# Swapping side chains on a minibinder for a class II aldolase/adducin domain

A phenylalanine on a target loop offers its aromatic ring to the binder, amid a site of helices and loops. The target is a class II aldolase/adducin N-terminal domain-containing protein from Bacillota, and the binder is a helical chain of 67 residues.

Target sequence: MTAKDIIEIGKRMYDKNYIVAHDGNISVLADNIVYITPTNISKGFMTEDQIVEMTLDGQVLNSAIPSSEYKMHLAVYNNNKNVHAVVHSHPLYATTFACMGKPLKSDILAEAMYQLGDIPIAKYEVPGSEEAAESVIPYCNDYNGILLEKHGLITWGFNLLDAYYKTEIAEFLAKITYNIGG

Starting binder: DERKERARRVAVMFRSMARAFNLDPRDVDANIGELIDPDSPLYQELPPEVREFADQQREPLREYAAQ

The two are predicted to dock like this:
């Protein structure tokens, strides 16, 4: 169930061009186990045995190798106990704003204002580093996701579809914002 | 005015949780006062996860509802 759901979202993200080559990572927290995508494979073409199982303190429980960015997912889970899914992706328009160093303001689009809120931006940190993981902590309890400067988008939610729909809304908000000159 | 802005952000998270647990976020927004009151039948009917969030965030949700 959990691994199948992650695979289906990975396929969706790949088909929508939210992830490219081997980038992106998806996790779900269930029964105190983090299920997370592996390193070095396309998230559009995963099988269930490739999904990594790990503890909240970072101990891998099966023989798979997790995403190099797993620490960022754990940081969210450990700093907001209501979060049960984390999605990190490089959607074109949201990543454009991340590259410009600009946050997304939700007040221009009713659906974003109501269901997403503002998306702030965290200063650049090396992907996979402790510092990159720490950069999400100030936002975990008040926001539904953030832009990572020069990098991409991370969203979180109460379940996988919630976290993923926030990615879709954030990307659409970024497209609208860009098209109207913002 | 940071308390008001935080209250609004918490309300967005509460509405997001409503959607995630198959509750209508408009009904949730309209009934926040009752949904965060432990003595209310609406609170008692919440999914456990939503009720736990309401417990944790009662003060900012109450502030939001008052505005």

All structures and effects on binding here are computed, not measured. Each variant is compared with the reference, the best design so far. Swapped residues always belong to the binder.

## Val12 to Asn, Met13 to Tyr

Q: Could these swaps cost the binder some grip?

A: Yes, the predicted grip loosens. In the first helix, Val12 packs on target Leu116, and Met13 on target Asn141 and Asp142. The variant has no reliable pose, so either the polar asparagine or the bulky tyrosine could be responsible.

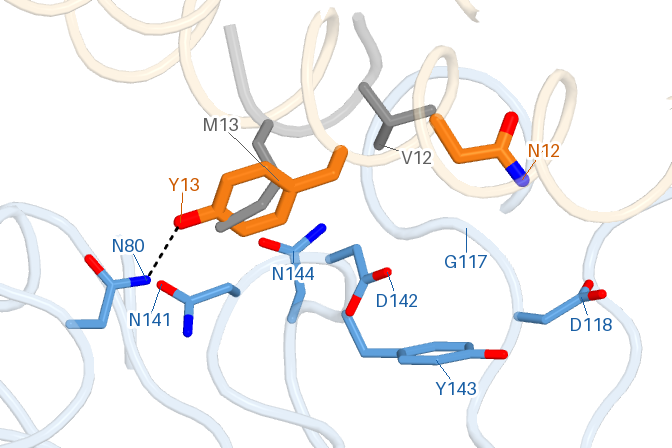
Val12 to Asn and Met13 to Tyr, with old side chains gray, new ones orange, and target residues including Gly117 and Asp142 blue. In every panel, a dashed line is a polar contact in that particular model; the text counts only contacts that most of the models share.

## Met17 to Ala

Q: How does this variant fare against the reference?

A: It is predicted to fare better and becomes the reference. Alanine still touches target Phe158, and binder Phe21 now joins it. Trimming the methionine probably lets the rings meet.

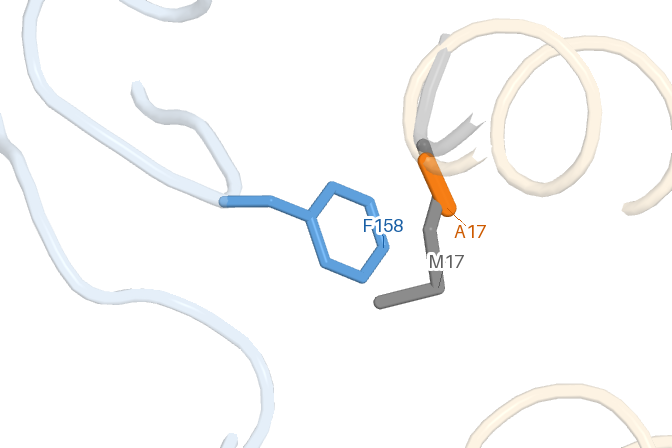
Met17 to Ala beside target Phe158.

## Arg15 to Pro

Q: Is this swap beneficial, detrimental or neutral?

A: Strongly detrimental, by prediction. Arg15 lies against target Tyr114 and hydrogen-bonds to its backbone. With proline, no dependable pose emerges, probably because it lacks the amide hydrogen needed mid-helix.

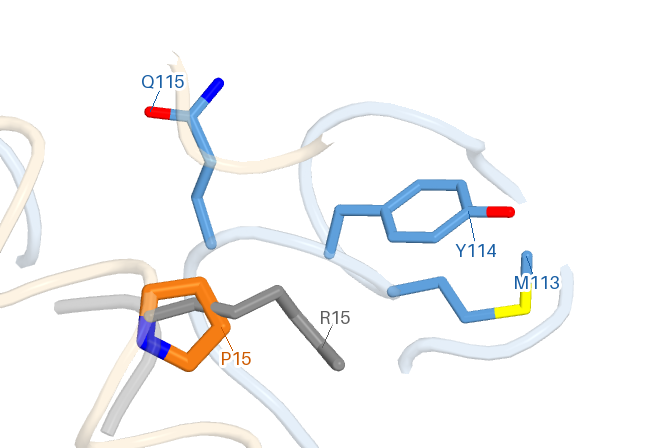
Arg15 to Pro near target Tyr114 and Gln115.

## Met13 to His, Arg26 to Met

Q: Is this pair predicted to strengthen or weaken binding?

A: To weaken it. His13 shifts to target Tyr143 and Asn144, hydrogen-bonding to the latter. In the second helix, Met26 still touches target Tyr114, but the backbone hydrogen bond disappears. Binder Arg9 also loses its salt bridge to target Asp142. The losses may outweigh the new bond.

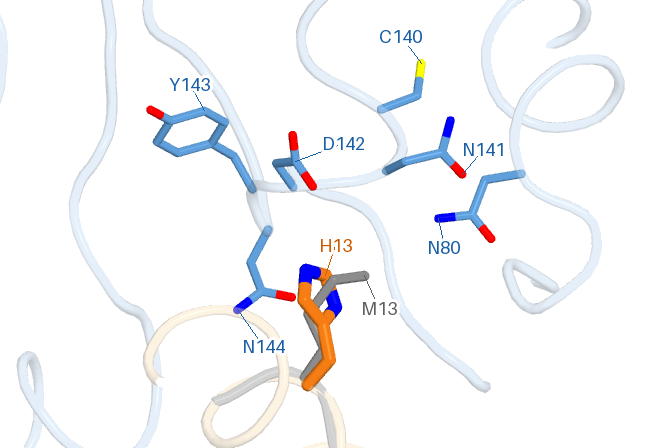
Met13 to His near target Asp142, Tyr143 and Asn144.

## Phe53 to Met

Q: Could this swap loosen the binder's hold?

A: Yes, the modelled hold weakens. From the fourth helix, both side chains touch target Asn82 and Phe158, so the contacts leave this unexplained. A rigid ring may fit better than a flexible chain.

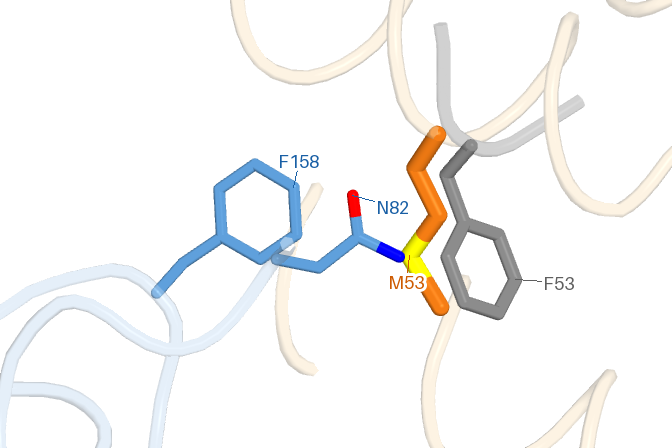
Phe53 to Met beside target Asn82 and Phe158.

## Arg15 to Ala, Arg19 to Gln, Gln56 to Arg

Q: How does this trio compare with the reference?

A: About equally in the prediction, so the reference stays. Ala15 only grazes target Tyr114. Gln19 keeps a hydrogen bond to target Gln115 but gives up the salt bridge to Glu111. Arg56 still bonds to target Asn82 and also reaches Lys81. New contacts around target Asp142 and Tyr143 may offset the losses.

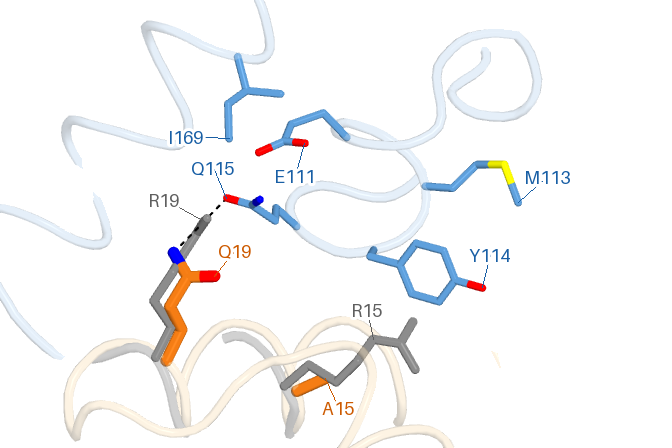
Arg19 to Gln and Arg15 to Ala near target Glu111, Tyr114 and Gln115.

## Ala17 to Asp, Phe53 to Ala

Q: Which label fits: beneficial, detrimental or neutral?

A: Severely detrimental, as computed. Both original residues touch target Phe158, and the variant cannot be placed reliably. Putting a charge beside that ring while removing an aromatic partner plausibly spoils the nonpolar patch.

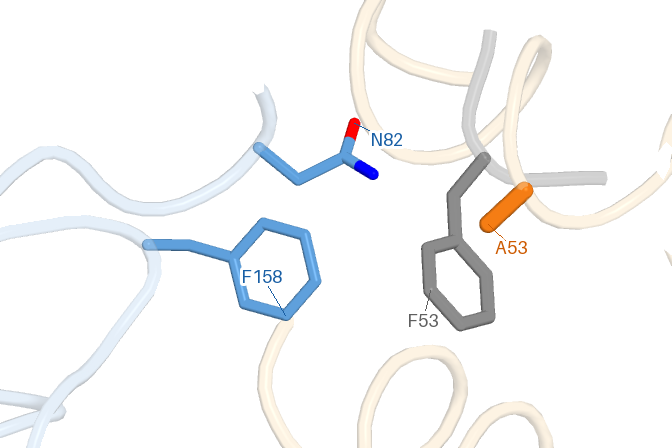
Phe53 to Ala, laid onto the reference pose, with target Asn82 and Phe158.

## Arg15 to Pro, Ala17 to Gln

Q: Should these swaps strengthen or weaken predicted binding?

A: They weaken it greatly. No trustworthy pose shows what becomes of the contacts with target Tyr114 and Phe158. Proline alone has a similar effect, so little can be inferred about glutamine.

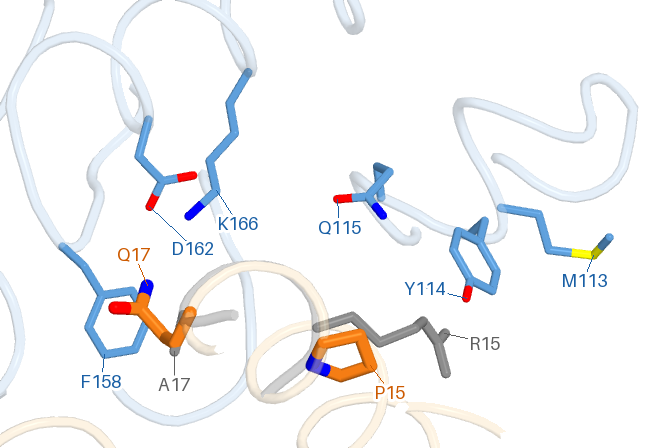
Ala17 to Gln and Arg15 to Pro, laid onto the reference pose, near target Tyr114 and Phe158.

## Val12 to Leu

Q: Could leucine cost the binder some grip?

A: Yes, the expected grip slackens. Valine now nestles against target Gln115, Leu116 and Gly117, whereas leucine misses Gly117. Branching farther from the backbone may suit this spot less well.

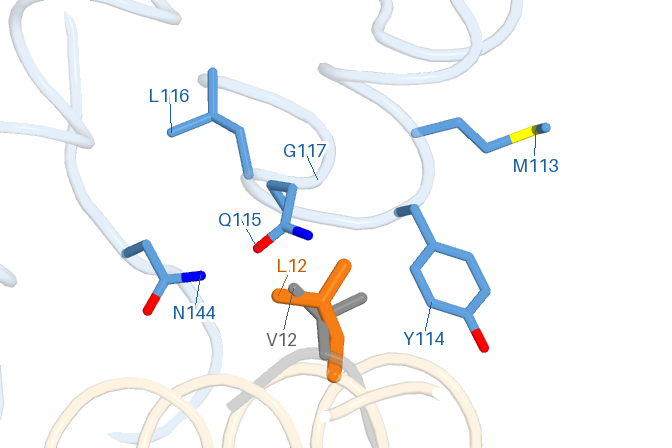
Val12 to Leu beside target Gln115, Leu116 and Gly117.

## Val12 to Ile

Q: How does isoleucine fare against the reference?

A: About equally in the model, and valine stays. Isoleucine keeps target Leu116 and Gly117, though the Gln115 contact and binder Arg9's salt bridge go. Like valine, it branches next to the backbone, which may explain the tolerance.

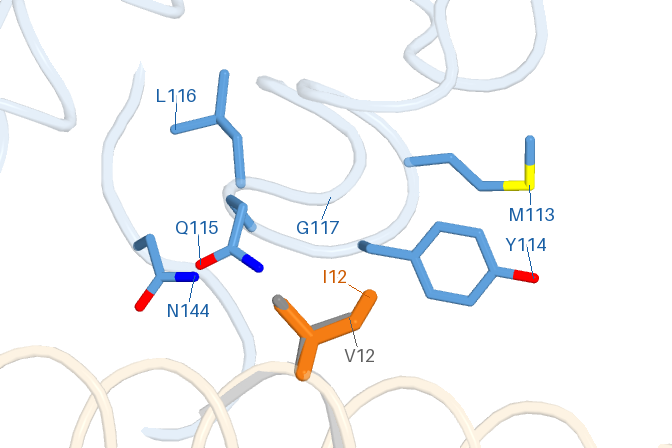
Val12 to Ile beside target Gln115, Leu116 and Gly117.

## Met13 to Thr, Arg19 to Lys, Leu42 to Ala

Q: Is this set beneficial, detrimental or neutral?

A: Predicted beneficial, and all three carry forward. Thr13 leaves target Asn141 and Asp142 to hydrogen-bond with Asn144 and touch Phe158, a good match for its hydroxyl and methyl groups. Lys19 keeps the salt bridge to target Glu111 but releases Gln115. Position 42, in the third helix, has no lasting target contact either way. No swap can be credited alone.

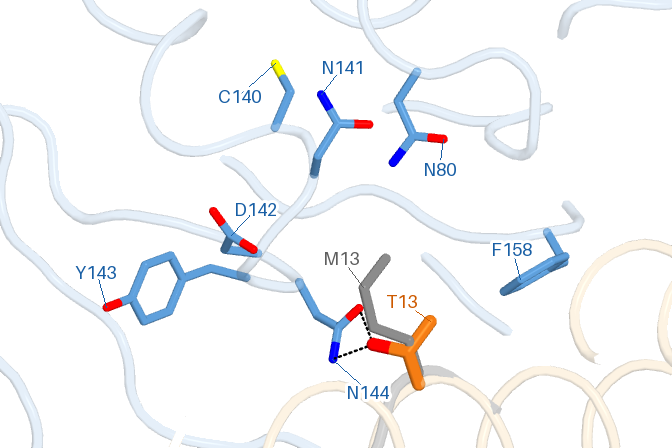
Met13 to Thr near target Asp142, Asn144 and Phe158.

## Lys4 to Glu, Ala18 to Phe

Q: Is this variant expected to strengthen or weaken binding?

A: To strengthen it, making it the new reference. Neither first-helix position touches the target steadily, before or after, and binder Asp29 loses contact with target Tyr114. The contacts do not account for the gain.

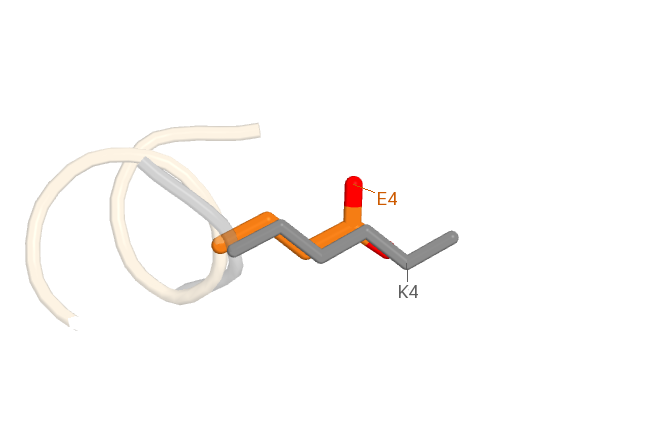
Lys4 to Glu, with no target residue close enough to draw.

## Val12 to Leu, Arg15 to Met, Phe21 to Tyr

Q: Could this combination cost some grip?

A: Yes, the predicted grip loosens sharply, with no credible pose. Leucine is already unfavorable alone, methionine cannot make arginine's hydrogen bond to target Tyr114, and tyrosine adds a hydroxyl near target Phe158. Their shares cannot be separated.

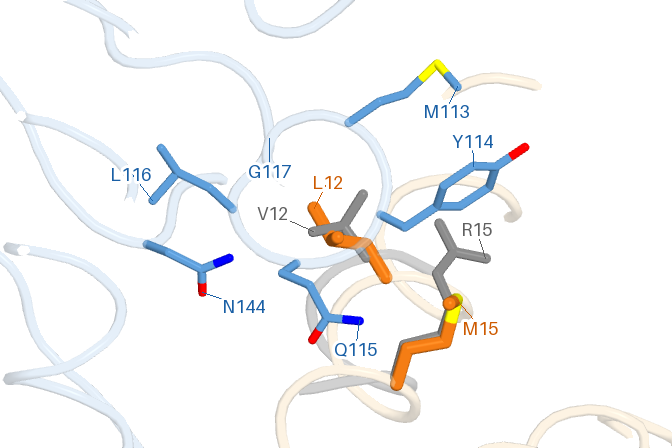
Val12 to Leu and Arg15 to Met along target Met113 to Gly117.

## Ala20 to Val

Q: How does this variant fare?

A: Far worse, by prediction. Ala20 touches target Asp162 and bonds through its backbone to Asn159. Valine touches more residues, including Phe158, but that bond disappears. So do the binder's links from Ser16 to Asp162, Lys19 to Glu111 and Phe21 to Phe158. The extra bulk probably displaces the helix.

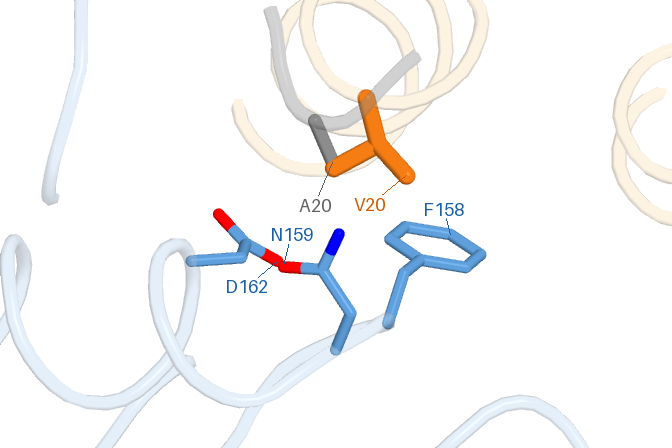
Ala20 to Val beside target Phe158, Asn159 and Asp162.

## Arg6 to His, Val12 to Ala, Phe53 to Tyr

Q: Are these swaps beneficial, detrimental or neutral?

A: Detrimental, in the model. His6 loses arginine's salt bridge to target Asp142, and Ala12 merely brushes the stretch around target Leu116. Tyr53 still meets target Phe158. The two shortened side chains are plausible causes, though neither is tested alone.

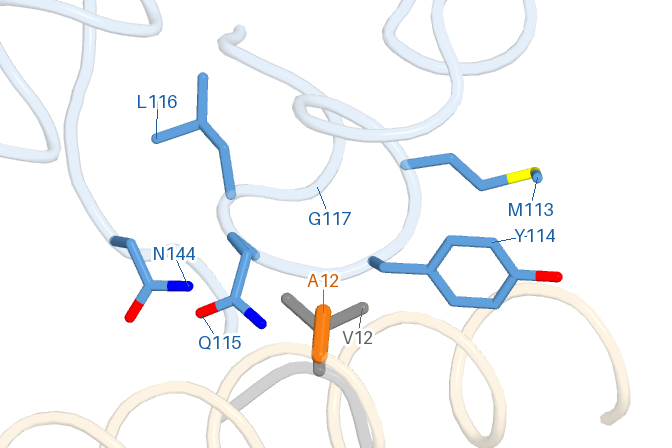
Val12 to Ala along target Met113 to Gly117.

## What this target wants from a binder

The best design combines Lys4 to Glu, Met13 to Thr, Met17 to Ala, Ala18 to Phe, Arg19 to Lys and Leu42 to Ala. It is predicted to bind far better than the start, with a confidently modelled interface.

Final binder: DEREERARRVAVTFRSAFKAFNLDPRDVDANIGELIDPDSPAYQELPPEVREFADQQREPLREYAAQ

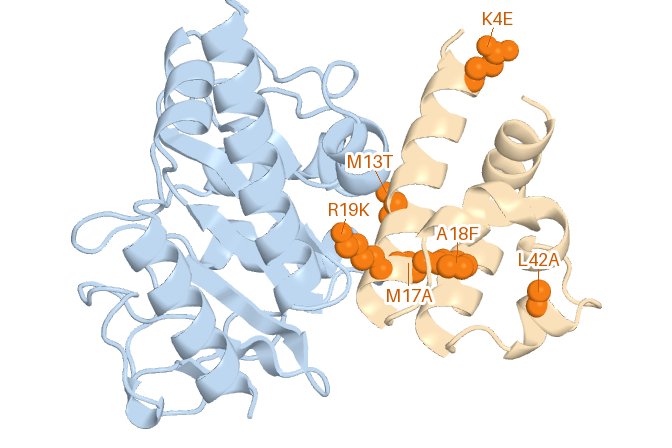
The final complex, with the target pale blue, the binder pale orange and changed side chains as orange spheres.

The predictions favor surrounding target Phe158 with small residues, Thr13 and Ala17, and aromatic ones, Phe21 and Phe53. They favor valine or isoleucine at binder position 12 against target Leu116 and Gly117, and alanine at position 20, close to target Asn159 and Asp162.

Polar contacts complete the modelled interface. Binder Arg6 and Lys19 pair with target Asp142 and Glu111, while Arg9 and Arg15 bond to the backbones of Asp142 and Tyr114. Binder Thr13 bonds to target Asn144, Ser16 to Asp162 and Lys166, and Gln56 to Asn82. Positions 15, 19 and 56 tolerate at least one joint replacement.

The predictions argue most clearly against proline at 15, valine's extra bulk at 20, leucine at 12 and methionine at 53.